Side-chain changes in a minibinder against an acyl-CoA thioester hydrolase

The target is an acyl-CoA thioester hydrolase from Alphaproteobacteria, or possibly one domain of it: MTSESEAAGFRQDDWYCLPLRIYYEDTDAGGIVYYANYLRFAERARTEMLRHAGIEQQAFRAQNGLIFAVSSCQIHYRQPARLDDRIIVKTRVEAMTAARIKMQQEIWRDGDRLTDLEVWIVCLREDGRPARVPSMVKASLELFTREGKAD

The starting minibinder has 63 residues: MDFTIEFDIDPESRELKVSLRRGDKRSTLEYDGNLEEVVRDVDIDAEILRRIAEHIRRRLYII

Computed backbone of the complex, before any changes:
Amino acid sequence: MTSESEAAGFRQDDWYCLPLRIYYEDTDAGGIVYYANYLRFAERARTEMLRHAGIEQQAFRAQNGLIFAVSSCQIHYRQPARLDDRIIVKTRVEAMTAARIKMQQEIWRDGDRLTDLEVWIVCLREDGRPARVPSMVKASLELFTREGKAD
Amino acid sequence: MDFTIEFDIDPESRELKVSLRRGDKRSTLEYDGNLEEVVRDVDIDAEILRRIAEHIRRRLYII
Repeated sequence: MTSESEAAGFRQDDWYCLPLRIYYEDTDAGGIVYYANYLRFAERARTEMLRHAGIEQQAFRAQNGLIFAVSSCQIHYRQPARLDDRIIVKTRVEAMTAARIKMQQEIWRDGDRLTDLEVWIVCLREDGRPARVPSMVKASLELFTREGKAD
Repeated sequence: MDFTIEFDIDPESRELKVSLRRGDKRSTLEYDGNLEEVVRDVDIDAEILRRIAEHIRRRLYII
């Protein structure tokens, strides 16, 4: 019997880590990943982090009348990924306010950081108006929240 | 490679603003499907930006 604990990704320190393989469908004719697909990988990783924390977005929407949406995204492209690469998408909550969640994401191939993202997530009612992030969501995401460092 | 793109979505109007930065060069516009001004200002391949912008446009408001 397969254990349901075999998740798509794993935790390392404060980071949720999602391993992915680059397939032909991800690349252009020259064998490098289309720039837009990094956004797709990052989106999957955020979704899987939420799932790992017990937040299933369709059920969450049905139960609470709330959705999460991206209000801003900054993406820094450093080096390309190529066909057959194994990459890891790392996701961490950098900060949470009453209404927003800031996430940091990094995409790595071995020791090379390929891409960085900063993503602001807002909580919205289905009509599009801002809503407060439920306390249970904040509590669930503490597992992946950056802890302050003593400098 | 070595550039940064920022996407800002106004929560009320749902308008998409695209900012592009490479080194000290920077350009911003409200996205209407045309990135020529931004491409010219920051010297980045227009096809790259168009593909990214169209991806965001199709998936606007999705986490």

The binder's first strand pairs, backbone to backbone, with a target strand running from S71 to Y77. Its helix lies against target Y34 and the helical stretch from Y35 to E43, while its last residue, I63, reaches a hydrophobic patch formed by target L50, F68 and I121. All structures here are predicted, and every effect on binding comes from calculation rather than experiment.

Round 1 tries D2E+F3K+I48A, which underperforms the start in silico. Originally, binder D2 hydrogen-bonds to target H76, F3 rests against target Y35 and Y77, and I48 also meets that Y35. The variant cannot be placed reliably, so lost hydrophobic cover on the tyrosines is only a plausible explanation.

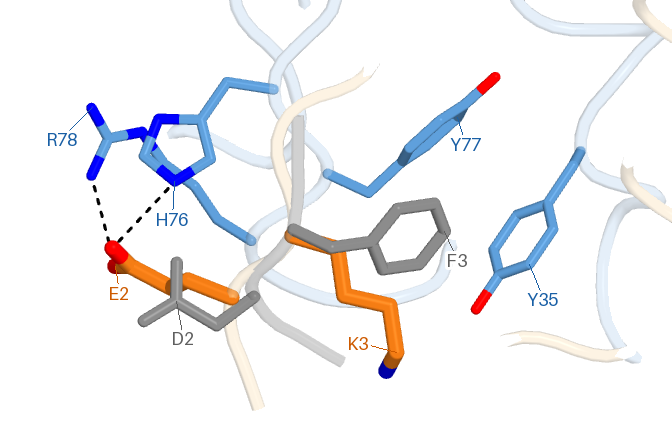
Binder F3K and D2E near target Y35, H76, Y77 and R78, with old side chains gray, new ones orange and target residues blue. In every panel, a dashed line is a polar contact in that particular model; a bond that most other predictions lack is treated as absent in the text.

Round 2, F3K+I52N+Y61K, also underperforms. Besides removing F3, it makes polar the binder's I52, which lay against target Y35, A36 and Y77; binder Y61 had only grazed target A69. Again there is no trustworthy pose to inspect.

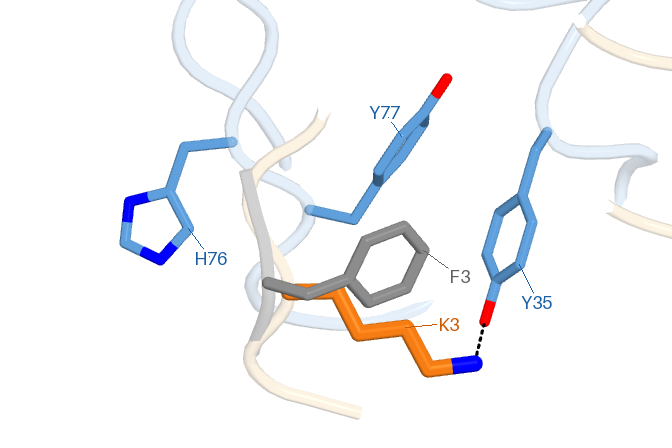
Binder F3K beside target Y35, H76 and Y77.

With F3A+I5A, round 3 underperforms as well, and its placement is uncertain. Binder F3 and I5 made backbone hydrogen bonds to target Y77 and I75. Alanine can still form those, so the likelier costs are its small side chain and weaker preference for strands.

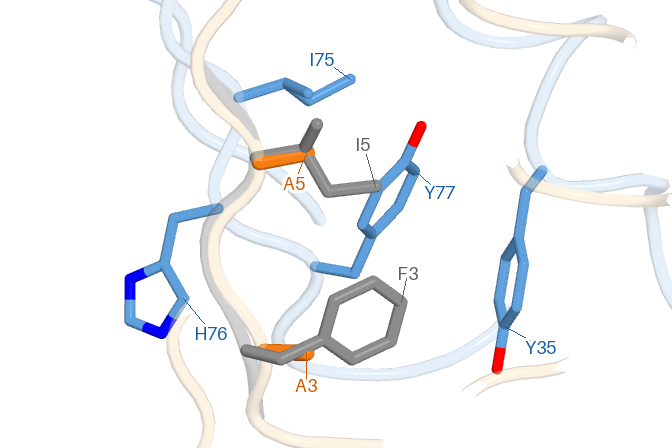
Binder F3A and I5A with target Y35, I75, H76 and Y77.

In round 4, E47P+I63V comes out level with the start. Binder position 47, in the helix, has no lasting target contact either way. The shorter V63 loses its hold on target L50, F68 and I121 at no evident cost, suggesting that this patch contributes little at this stage.

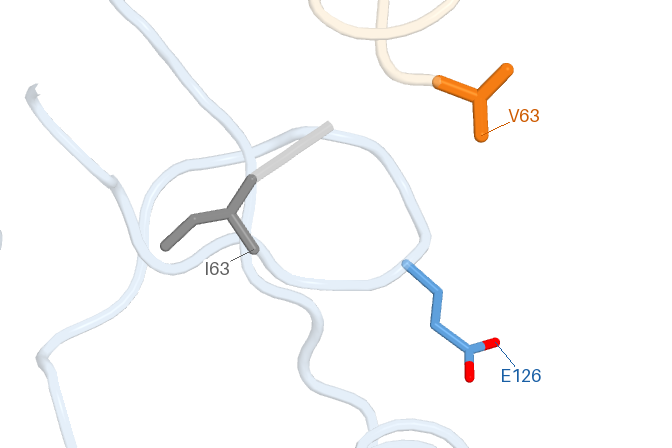
Binder I63V with target E126, the old binder superimposed on the new pose.

Round 5 brings T4I+I63L and roughly ties. Binder I4 adds target H76 to its contact with Q74, and L63 keeps the hydrophobic patch while reaching target Q57. Touching more residues does not necessarily improve predicted binding.

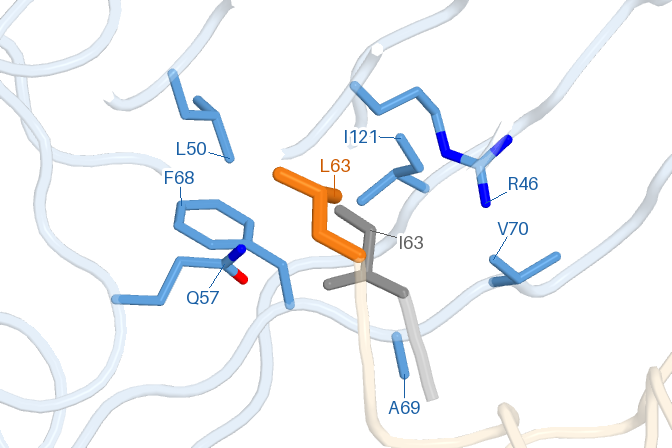
Binder I63L among target R46, L50, Q57, F68 and I121.

F3N+P11E, in round 6, underperforms in silico and yields no dependable pose. Binder P11 only brushed target G128, whereas F3 lay against target Y35 and Y77. Losing that ring is the stronger suspect, though the swaps are not separated.

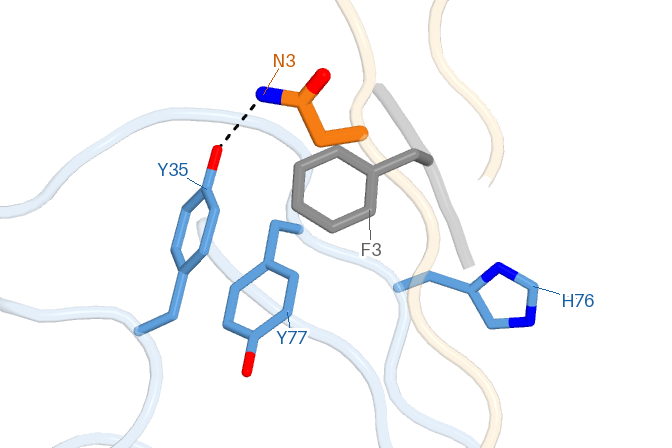
Binder F3N next to target Y35, H76 and Y77.

Round 7 pairs T4I+I48F and makes no appreciable difference. Binder I4 again spans target Q74 and H76, and F48 meets target Y35 as isoleucine did. A larger hydrophobe seems tolerated there, without finding new partners.

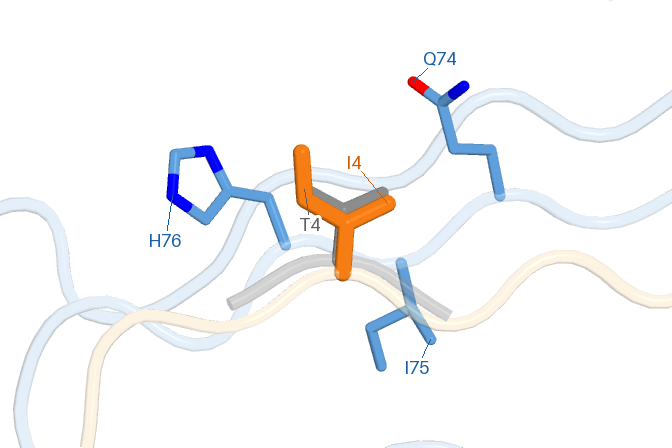
Binder T4I alongside target Q74, I75 and H76.

In round 8, F3Y+T4S+I63Y underperforms, leaving the start as the working design. The swaps add a hydroxyl near target Y35 and Y77, remove a methyl beside target Q74, and enlarge the residue facing the hydrophobic patch. With no reliable pose, the blame cannot be assigned.

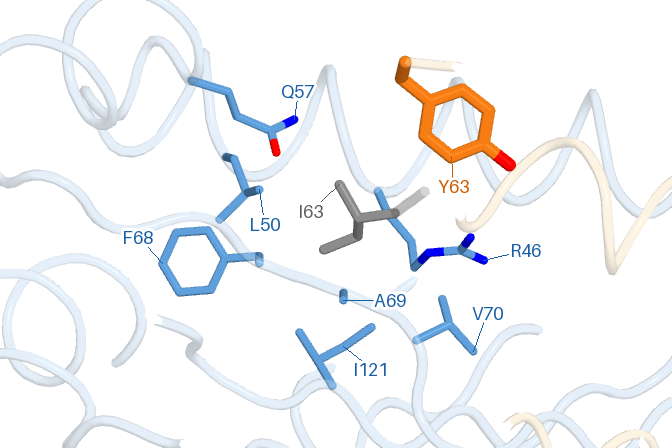
Binder I63Y, overlaid on the earlier design's pose, with target R46, L50, F68 and I121.

Round 9, F7L+R21W+I52N, matches the working design and is set aside. Binder L7 keeps the backbone bond to target C73, and W21, on the second strand, leans on target Q74. Binder N52 leaves target Y35 but hydrogen-bonds to target Y77 and the A36 backbone, perhaps compensating for its polarity. That makes I52N a less likely culprit in round 2.

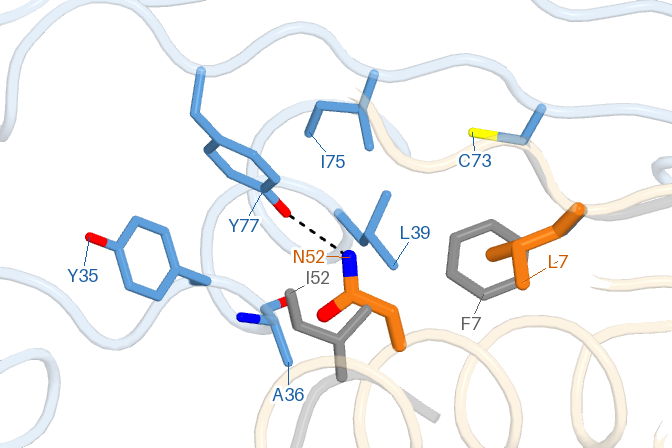
Binder I52N and F7L with target Y35, A36, L39, C73 and Y77.

Round 10 tries E6H+R51E+R59H, which outperforms the start in silico and becomes the working design. Binder E6 merely lay against target Q74; histidine hydrogen-bonds to both Q74 and S72. Binder E51 adds target A36 to its Y34 contact, near the beginning of a target helix, where negative charge is often favorable. H59 gives up the salt bridge to target E43, which thus appears dispensable. Elsewhere, binder D8 bonds to target S72 and binder P11 meets target L124. No single swap can claim the gain.

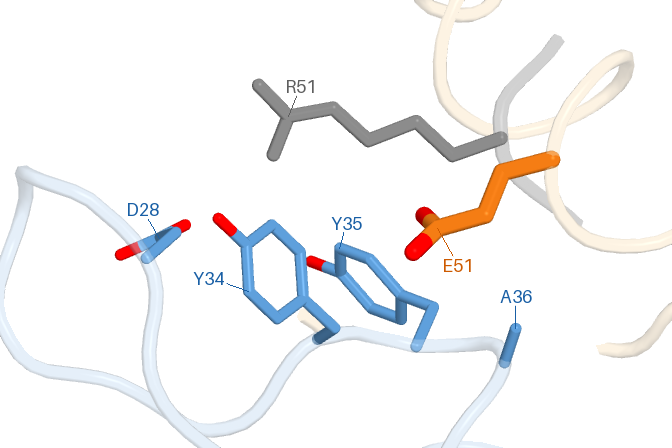
Binder R51E near target D28, Y34, Y35 and A36.

I5V+I9V leaves round 11 even with the working design and is not kept. Both valines preserve the backbone bonds, to target I75 and S71 respectively, and binder F7 now leans on target C73. Valine is beta-branched like isoleucine and probably supports the strand equally well.

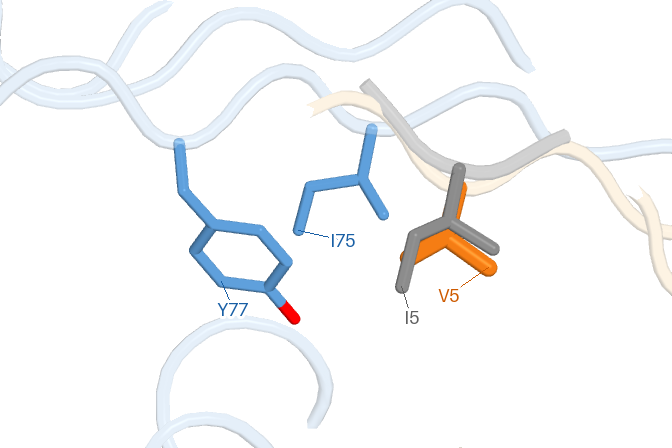
Binder I5V beside target I75 and Y77.

In round 12, F7Y+I62S outperforms the working design, and both swaps are carried forward. Binder Y7 retains the backbone bond to target C73 and lays its ring against V70 and C73. In the binder's tail, I62 only skimmed target E43, whereas S62 pairs its backbone with target V70, possibly because a small residue lets the tail settle. Binder I5 gains packing against target I75 and Y77, although H6 loses its bond to target S72.

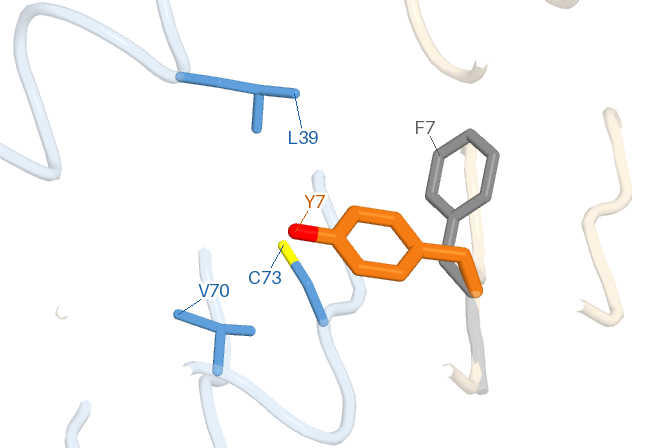
Binder F7Y with target L39, V70 and C73.

Round 13 tests D8E+I9T, which underperforms. The longer binder E8 still touches target S72 but loses the hydrogen bond. Binder T9 keeps its backbone pairing with target S71, trading packing there for a bond to the target's V70 backbone. Either the extra reach or the lost hydrophobic bulk could be responsible.

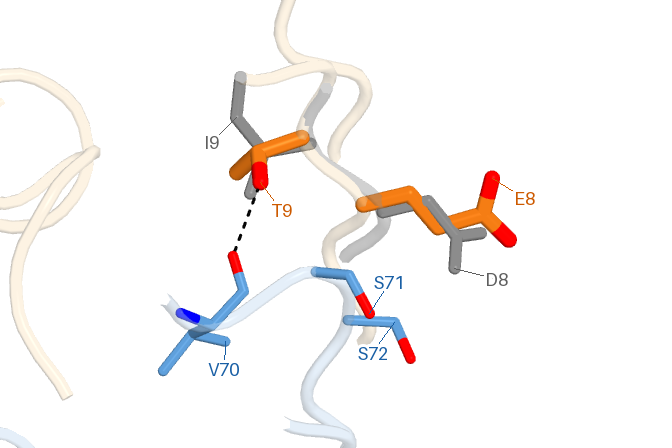
Binder I9T and D8E along target V70, S71 and S72.

With S27A+H55Y, round 14 outperforms in silico and supplies the next working design. Binder position 27, on the third strand, makes no persistent target contact before or after. In the helix, Y55 keeps histidine's contacts with target L39 and R40 and extends to A36. The larger ring is the likelier contributor, but contacts shift elsewhere too: binder E12 meets target P130, and binder D8 loses its bond to target S72.

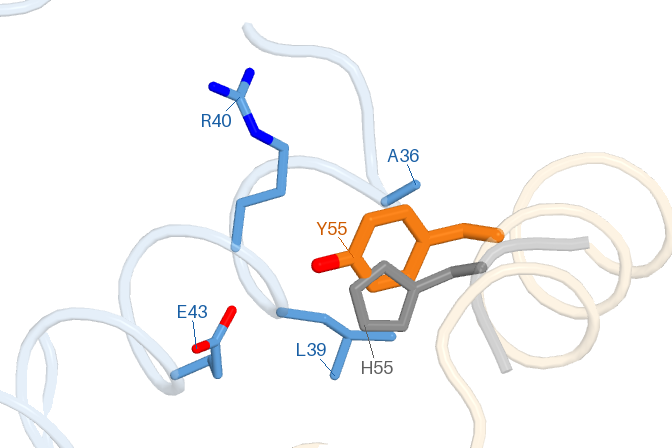
Binder H55Y with target A36, L39, R40 and E43.

Round 15, I48E+I63E, underperforms by a wide margin. Binder E48 stays on target Y35, adding a bond to its backbone and contact with Y34. Binder I63 had hydrogen-bonded through its backbone to target R46 and nestled among R46, L50, F68 and I121; glutamate abandons all this and only grazes target R61. A charge probably suits that patch poorly. Still, valine left it harmlessly in round 4, so the tail may matter more now, or E48 may share the blame.

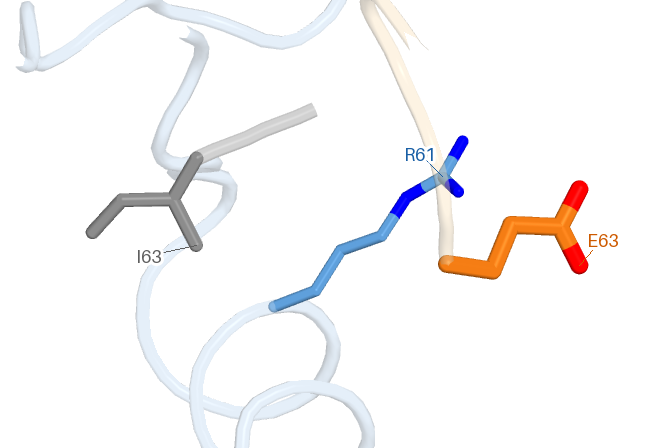
Binder I63E with target R61, the old binder superimposed on the new pose.

In round 16, I5V+P11Y outperforms the working design in silico and is kept. Binder V5 holds the same contacts with target I75 and Y77. Where binder P11 touched just target L124, tyrosine spreads from its loop across target A69, V70, S71, V122 and L124 and hydrogen-bonds to the V70 backbone. Binder D8 also regains its bond to target S72. Since I5V was part of a neutral pair in round 11, the new ring on this largely nonpolar surface is the probable cause.

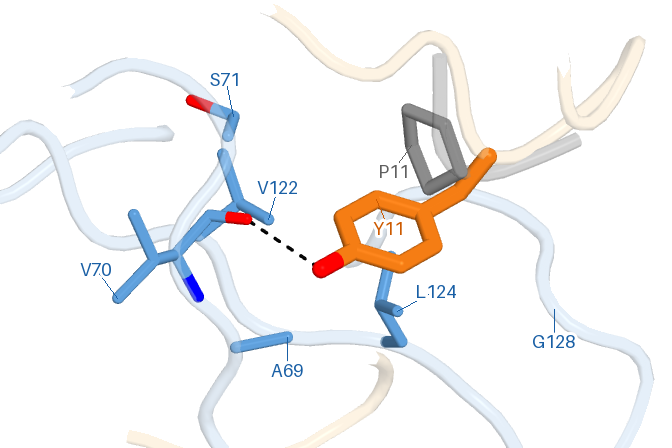
Binder P11Y among target A69, V70, S71, V122 and L124.

The best design carries I5V+E6H+F7Y+P11Y+S27A+R51E+H55Y+R59H+I62S. It far outperforms the start in silico, and its interface is confidently predicted.

Its sequence is: MDFTVHYDIDYESRELKVSLRRGDKRATLEYDGNLEEVVRDVDIDAEILREIAEYIRRHLYSI

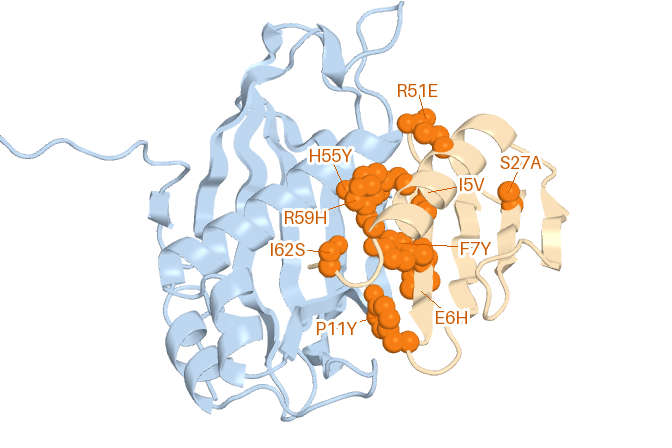
The final complex, with the target pale blue, the binder pale orange and side chains that differ from the start as orange spheres.

Against this target, the predictions favor a binder strand whose positions 3, 5, 7 and 9 pair with target Y77, I75, C73 and S71. Along it they favor phenylalanine at 3, isoleucine or valine at 5 and 9, tyrosine at 7, and hydrogen-bonding histidine and aspartate at 6 and 8, followed by a tyrosine at 11 to cover target V122 and L124. On the binder's helix, the preferred combination is a hydrophobe at 48, glutamate at 51 to bond to the backbone of target Y35 and A36, and tyrosine at 55 against target L39 and R40; position 52 appears to accept isoleucine or asparagine. The tail does best with serine at 62 and an aliphatic residue at 63. The predictions argue against replacing binder F3, even with tyrosine, against D8E with I9T, and especially against glutamates at both 48 and 63. Because every swap came with others, each single-position preference remains an inference.